# Designing a minibinder against catechol O-methyltransferase

The target is catechol O-methyltransferase from Tetrapoda, possibly a single domain of it.

Target sequence: MTQVTIIEGHSQDVIPQLKKKYGVETLDFVFLDHWKERYAPDTILLEECGLLRKGSILLADNIIFPGAPEFIKYIRSNSRYECTSYPTFLEYMKVEDAMEKAVYMG

Starting binder: MESIEKFIKRLKLLLKRGKKNVNIDDFESLMFPFEVRDKNGDNFTLLFIFSKDPEVSIEEILEILKENGFVPVGDSVEIFEED

Here is the predicted structure of the unmutated complex.
């Protein structure tokens, strides 16, 4: 009786269901690697749904290429997050990129 | 999660090799919520959110987590949704 739950859908619809339907209390780590335009609104949804706690980590890929400028503006200007950038390189595209880690301070 | 910096470094290496999917036709995502336990016995709930064609498989993510001292909690190891 073992399974990894795979949820397919729109993140804005699924995130509000995580507590009731999927039994999540709070998230210790969230990896954002979907639609870059969703990074900021989904982060706000995570906050609004009470899914983040002091010390929760968000890690977002592709913040330079193609880029998530609204997310970066939101997260780096928000005193409730401590942010660190991690340089990466996209071998297929031969371009530099980065991940952003944001620690939610509560 | 003190091992998070090691996990990020391993994930970073894996994603450097992948091809970025930029298809935005329907904005659907694949989301994997699951729980892991570290070597101290502490549990952590993780959520991975990918576009419909992710660069890495859940199996690769679990391998990196295991390498960094995090094992899946409970029954999730036996069955991966028919995968």
């Amino acid at each position: 009786m073992t399974q990894v739950t795979i949820i397919e859908g729109h993140s804005q619809d699924v995130i509000p269901q995580l507590k009731k339907k999927y039994g999540v209390e709070t998230l210790d780590f969230v990896f954002l690697d979907h639609w870059k335009e969703r990074y900021a609104p989904d982060t706000i949804l995570l906050e609004e749904c009470g899914l983040l706690r002091k010390g929760s980590i968000l890690l977002a890929d592709n913040i330079i290429f193609p880029g998530a400028p609204e997310f970066i503006k939101y997260i780096r200007s928000n005193s409730r997050y401590e942010c660190t950038s991690y340089p990466t390189f996209l071998e297929y595209m031969k371009v530099e990129d980065a991940m952003e880690k944001a620690v939610y301070m509560g | 999660m003190e091992s998070i910096e090691k996990f990020i470094k391993r994930l970073k290496l894996l994603l450097k090799r992948g091809k970025k999917n930029v298809n935005i036709d329907d904005f659907e995502s694949l989301m994997f919520p699951f729980e892991v336990r570290d070597k101290n016995g502490d549990n952590f709930t993780l959520l991975f959110i990918f576009s419909k064609d992710p660069e890495v498989s859940i199996e690769e993510i679990l391998e990196i987590l295991k390498e960094n001292g995090f094992v899946p909690v409970g029954d999730s190891v036996e069955i991966f949704e028919e995968d």

All structures and binding outcomes described here are computed predictions, not measurements.

## F48Q + E81R

Predicted binding is much weaker with F48Q + E81R. Phe48, on the binder's second strand, packs against target Phe29 and Phe31. Glutamine keeps only the Phe31 contact, and binder Phe7 also loses Phe29. Arg81, on the third strand, gains a salt bridge to target Glu8. A polar amide probably suits the aromatic patch poorly, though the two edits are not separated.

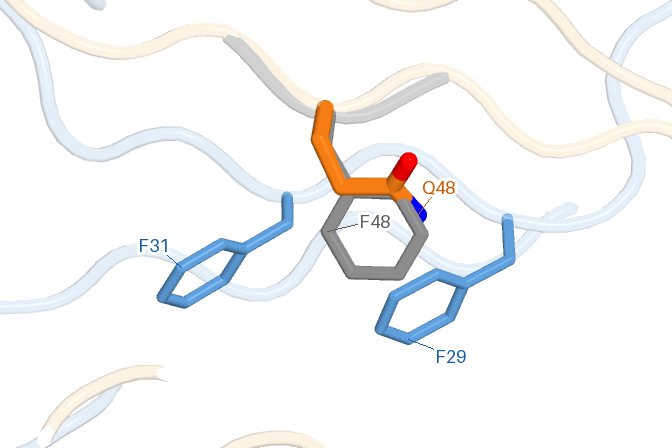
F48Q beside target Phe29 and Phe31, with the old side chain gray, the new one orange and target residues blue. Dashes in these pictures mark polar contacts in a single prediction; the description keeps to bonds found in a majority of the models.

## M31L + F50L

M31L + F50L leaves the modelled interaction about the same. On the binder's first strand, Leu31 keeps the backbone hydrogen bond to target Ile7 and the packing on Val14, but gives up packing on Ile7, Gly9 and Ser11. On the second, Leu50 holds target Phe31 and releases Asp33. Leucine apparently preserves enough hydrophobic contact at both sites.

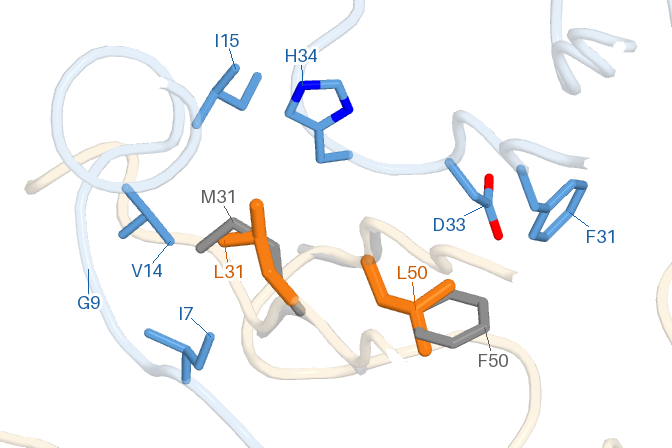
M31L + F50L among target Ile7, Gly9, Val14, Phe31 and Asp33.

## I8W + I79L

The I8W + I79L mutant is predicted to bind much like the incumbent. In the binder's first helix, Trp8 still packs on target Leu59 but loses Tyr86, so the extra bulk buys nothing obvious. Binder residue 79 only grazes the target with either side chain.

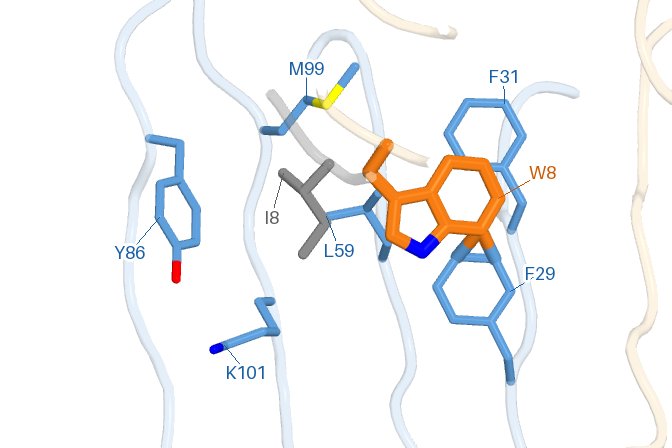
I8W with target Leu59, Tyr86 and their neighbours.

## L47M + I49R

L47M + I49R is predicted to destabilize the complex severely, and the mutant has no reliable pose. In the incumbent, these second-strand residues hydrogen-bond to the target backbone at Phe29, Phe31 and Asp33, while Leu47 packs on target Leu27 and Val30, and Ile49 on His34. Putting a long, charged arginine into this close pairing is a plausible cause, but methionine may contribute.

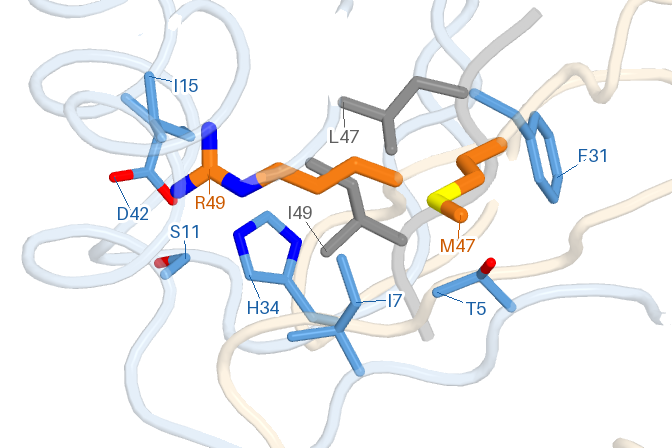
L47M + I49R laid onto the incumbent's pose, near target Ile7, Phe31 and His34.

## K52Y + E81N

K52Y + E81N is expected to make little difference. Binder loop residue 52 trades its salt bridge with target Glu8 for packing and a hydrogen bond with Asp33, while Asn81 makes no lasting contact. The salt bridge seems replaceable.

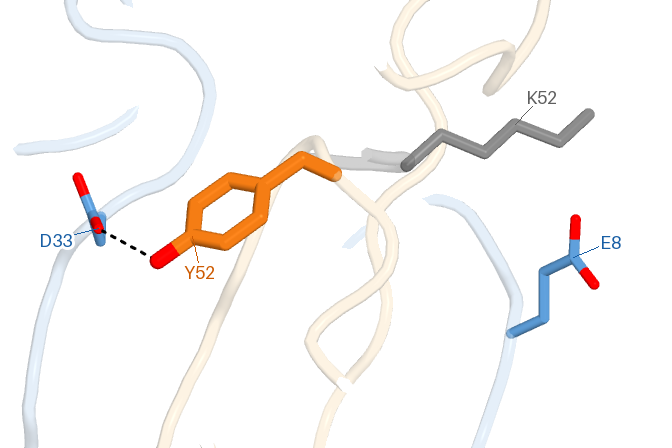
K52Y with target Glu8 and Asp33.

## K16R + F44R

The modelled interaction gets weaker with K16R + F44R. Lys16, in the binder's first helix, packs on target Phe89 and makes a backbone hydrogen bond with Glu91; arginine keeps neither. On the second strand, Arg44 gains a salt bridge to target Asp28 but sits near the like charge of target Arg53. The pose shifts, and binder Glu5 loses target Tyr86 and Lys101. Either edit could be responsible.

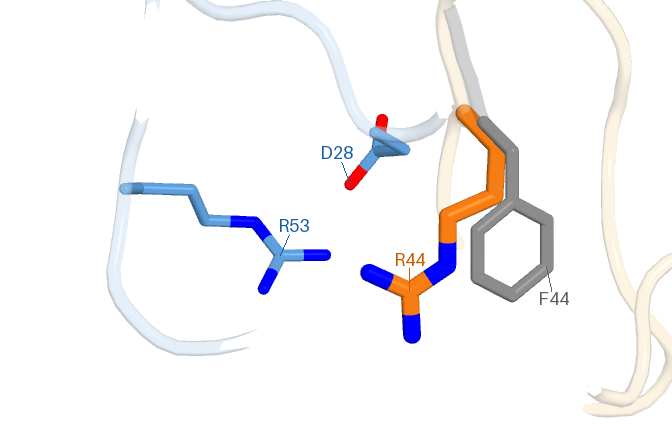
F44R with target Asp28 and Arg53.

## D75E + S76D

Predicted binding holds steady with D75E + S76D. These residues, at the entry to the binder's third strand, brush target Gln3 beforehand and Met1 or Thr2 afterwards. Such glancing contacts probably count for little.

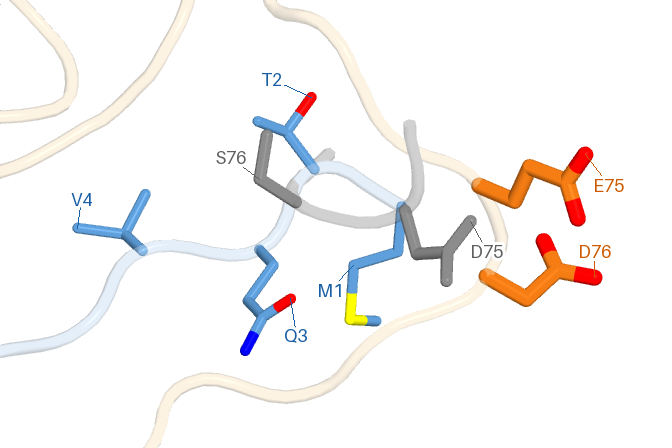
D75E + S76D near target Met1, Thr2, Gln3 and Val4.

## F32S + V77I

F32S + V77I is predicted to be roughly neutral. On the binder's first strand, Ser32 exchanges packing on target Val4 and Ile6 for a hydrogen bond to the Thr5 backbone. On the third, Ile77 picks up target Gln3. The gains may offset the loss of the ring.

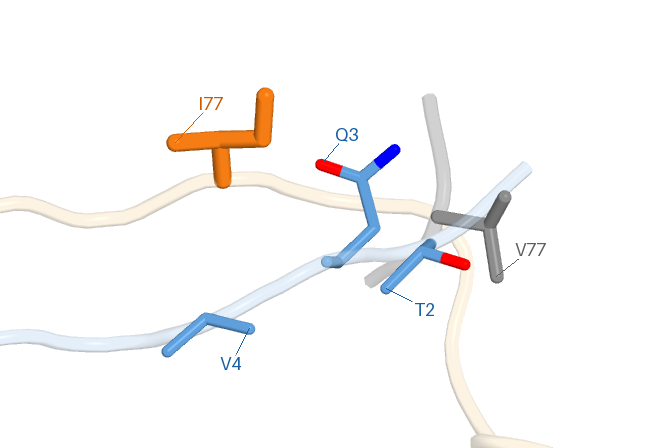
V77I near target Thr2, Gln3 and Val4, with the old binder laid onto the new pose.

## F50L + I79R

With F50L + I79R, the modelled interaction is essentially unchanged. Binder Leu50 again keeps target Phe31 and drops Asp33, and Arg79 finds no steady partner. A second neutral result suggests that position 50 does not need an aromatic ring.

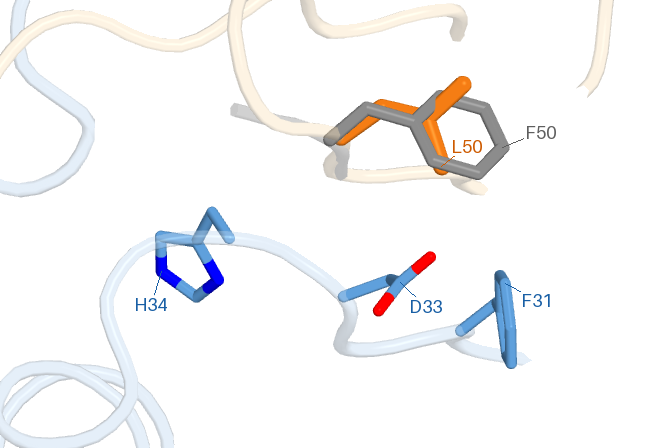
F50L with target Phe31, Asp33 and His34.

## F48A + I79F

F48A + I79F is expected to hurt badly. Binder Ala48 loses target Phe29 and hardly reaches Phe31, while Phe79 gains packing on target Ile6. The pose shifts, and in the first helix Phe7 loses target Phe29 and Glu5 loses Tyr86 and Lys101. Since position 79 has tolerated leucine and arginine, the missing ring at 48 is the likelier cause.

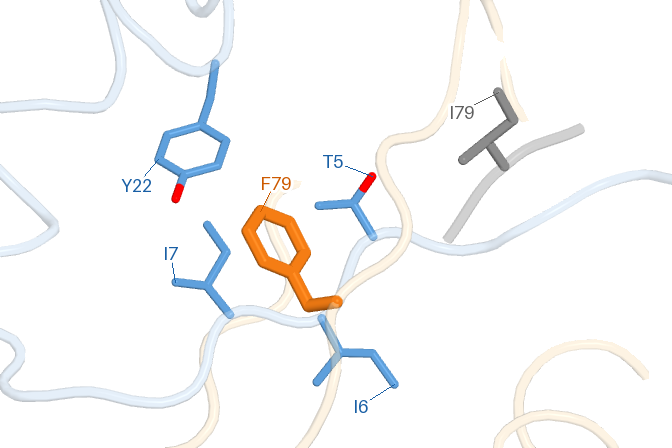
I79F near target Thr5, Ile6, Ile7 and Tyr22, with the old binder laid onto the new pose.

## F32V + F48A

Predicted binding is far weaker for F32V + F48A. Binder Val32 keeps target Ile6 but not Val4, Ala48 touches only Phe31, and the pose moves. Every mutant lacking Phe48 fares very poorly, whatever the accompanying edit, and each also loses the contact between binder Phe7 and target Phe29. The ring probably both covers the aromatic patch and helps seat the helix.

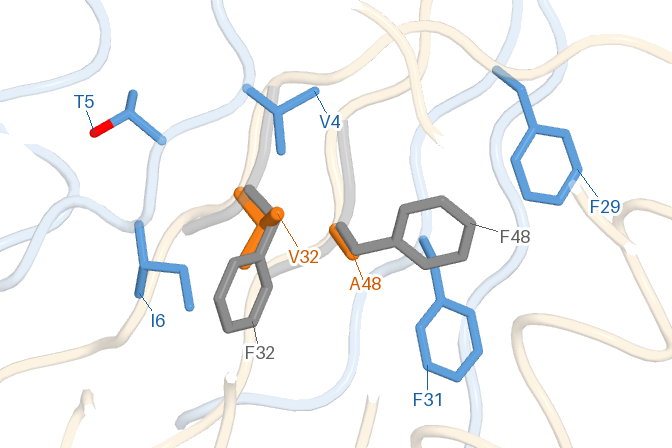
F32V + F48A with target Val4, Ile6, Phe29 and Phe31.

## K20F + S76L

K20F + S76L is expected neither to help nor to hurt. In the loop after the binder's first helix, Phe20 packs on target Phe65 as lysine did, and Leu76 only skims target Val4. The added hydrophobic surface finds little new to cover.

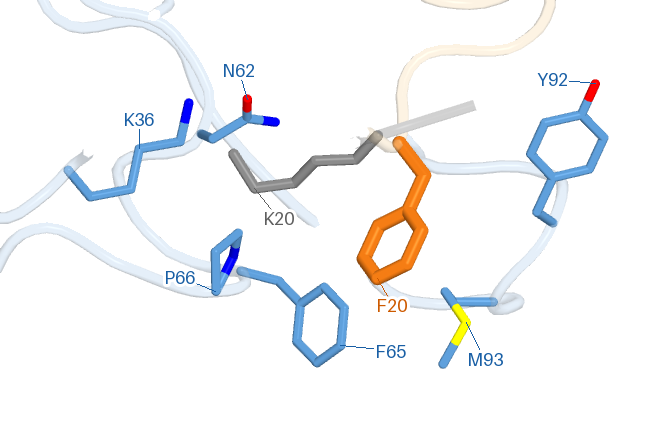
K20F near target Phe65, Pro66 and Tyr92.

## K19R + K20R

The K19R + K20R mutant matches the incumbent in predicted binding. Binder Arg19 forms a salt bridge and a hydrogen bond with target Asp33, but approaches the positive Lys36, so attraction and repulsion may cancel. Its loop neighbour Arg20 moves from target Phe65 to Tyr92.

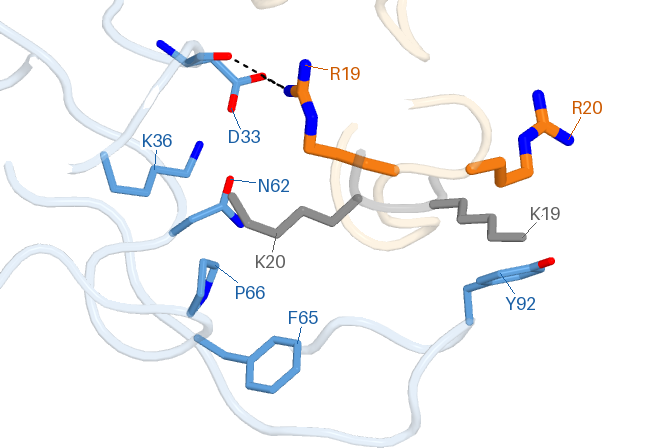
K19R + K20R among target Asp33, Lys36, Phe65 and Tyr92.

## M31W + E81W

M31W + E81W produces no clear change in the modelled interaction. Binder Trp31 keeps the backbone pairing with target Ile7, reaches Ile15 and hydrogen-bonds to the Gly9 backbone. Trp81 packs on target Ile6 and Glu8. The contacts do not explain why this extra packing brings no benefit.

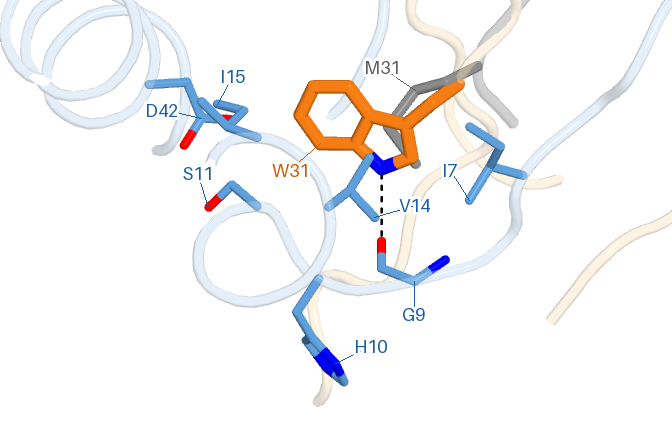
M31W with target Ile7, Gly9, Ser11, Val14 and Ile15.

## K12Y + D25Q

K12Y + D25Q is predicted to stabilize the complex, and the mutant becomes the incumbent. In the binder's first helix, Tyr12 keeps lysine's hydrogen bond to the target Pro87 backbone and packs across Tyr86, Pro87 and Thr88. A broad ring with a hydroxyl suits a strand offering both a packing surface and a backbone partner. Binder Ile8 also gains target Ile57, and Leu11 gains Phe29. Gln25, in a binder loop, merely grazes target Trp35, so tyrosine is the likelier contributor, although it is never tested alone.

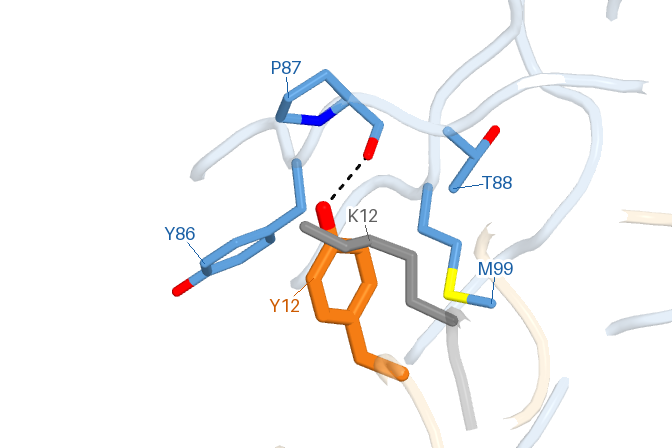
K12Y with target Tyr86, Pro87, Thr88 and Met99.

## L11V + F80E

The modelled interaction gets much weaker with L11V + F80E. Binder Leu11 reaches from the first helix to target Phe29 and Phe31, whereas the shorter valine holds neither. Glu80 loses the third strand's light touch on target Ile6. The pose shifts, pulling binder Tyr12 off target Tyr86 and Pro87. Lost aromatic packing is a reasonable explanation, but the new charge at 80 could matter too.

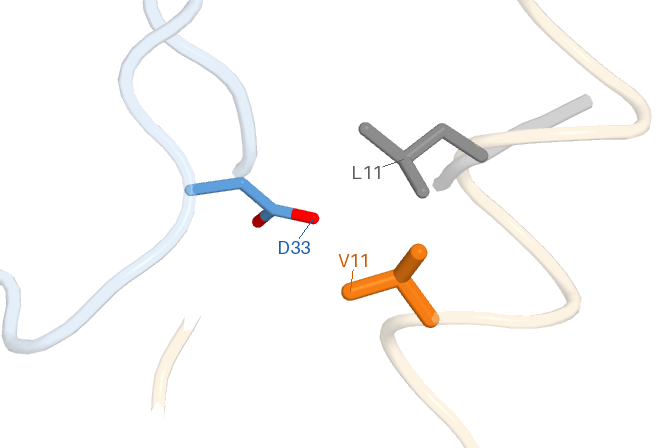
L11V with target Asp33, the old binder laid onto the new pose.

## P33I + S51P

Predicted binding is stronger with P33I + S51P, and this mutant takes over as the incumbent. On the binder's first strand, Pro33 packs on target Ile7 but has no amide hydrogen to donate. Isoleucine has one, favors strands and forms a backbone hydrogen bond with target Thr5. Pro51, just beyond the second strand, replaces a backbone hydrogen bond to target Asp33 with packing. Binder Lys19 also gains salt bridges to target Asp33 and Asp61. Longer strand pairing is an attractive explanation, but neither edit is isolated.

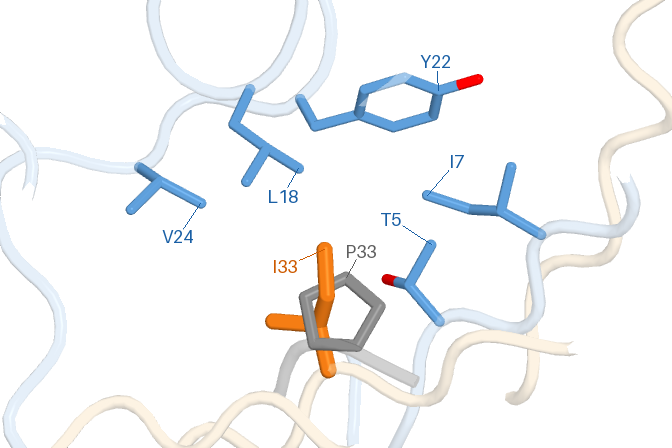
P33I near target Thr5, Ile7, Leu18, Tyr22 and Val24.

## F44A + E78K

F44A + E78K is expected to hurt. Binder Ala44 still touches target Asp28, with less surface. On the third strand, Lys78 keeps the backbone pairing with target Val4 and Ile6 but loses glutamate's hydrogen bond to Thr2. Binder Ile8 and Leu11 both come off target Phe29. Both replacements of Phe44 appear in mutants predicted to be weaker, which hints that its ring matters without proving it.

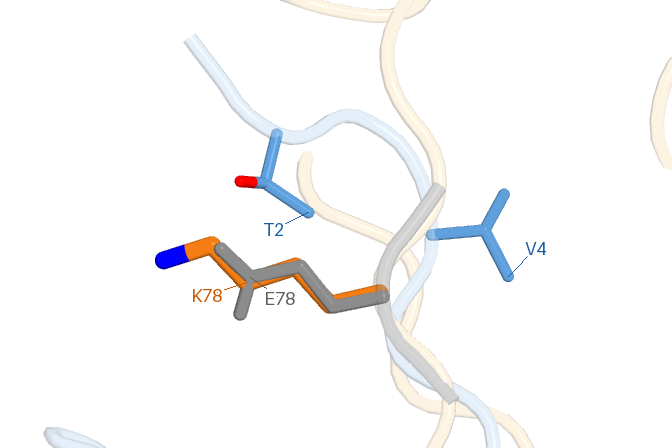
E78K with target Thr2 and Val4.

## The resulting design

The best design carries K12Y + D25Q + P33I + S51P. Its predicted binding is far stronger than that of the starting binder, and its interface is modelled with confidence.

Final sequence: MESIEKFIKRLYLLLKRGKKNVNIQDFESLMFIFEVRDKNGDNFTLLFIFPKDPEVSIEEILEILKENGFVPVGDSVEIFEED

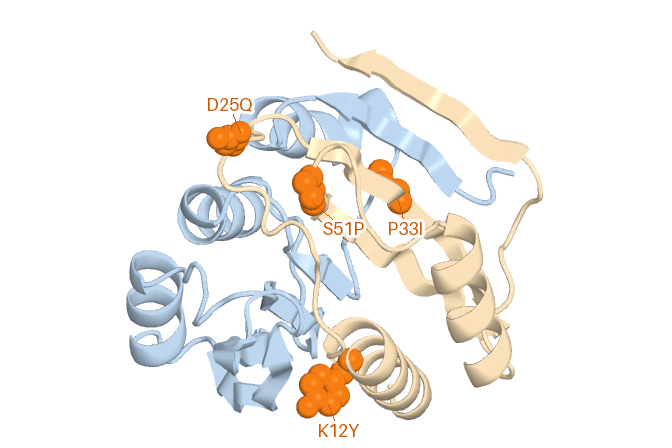
The whole final complex, with the target pale blue, the binder pale orange and side chains that differ from the start as orange spheres.

## What this target wants

The predictions favor hydrophobic cover for target Phe29 and Phe31. Binder Phe48 has the strongest support, with Phe7, Ile8, Leu11 and Leu15 contributing from the helix. Nearby, they favor tyrosine at binder position 12, lying across target Tyr86 to Thr88 and hydrogen-bonding to the backbone.

They also favor extensive backbone pairing. Binder residues 45, 47 and 49 follow target Asp28 to His34, and are best kept as threonine, leucine and isoleucine. Binder residues 29, 31 and 33 pair with target Gly9, Ile7 and Thr5, with a strand-forming residue such as isoleucine preferred to proline at 33. In the final model, the third strand also runs along the target's N-terminal segment, where binder Glu78 and Phe80 are worth retaining, as is Phe44 on the second strand. Binder positions 31 and 50 accept other sizeable hydrophobic residues, and 20, 52 and 76 tolerated varied chemistry before the carried edits were made.

The predictions argue against small or polar residues at binder position 48 and, less certainly, against shortening Leu11 or putting arginine at 49. New salt bridges and bulkier side chains around the rim do not reliably improve predicted binding, and do not rescue a design that has lost its central packing.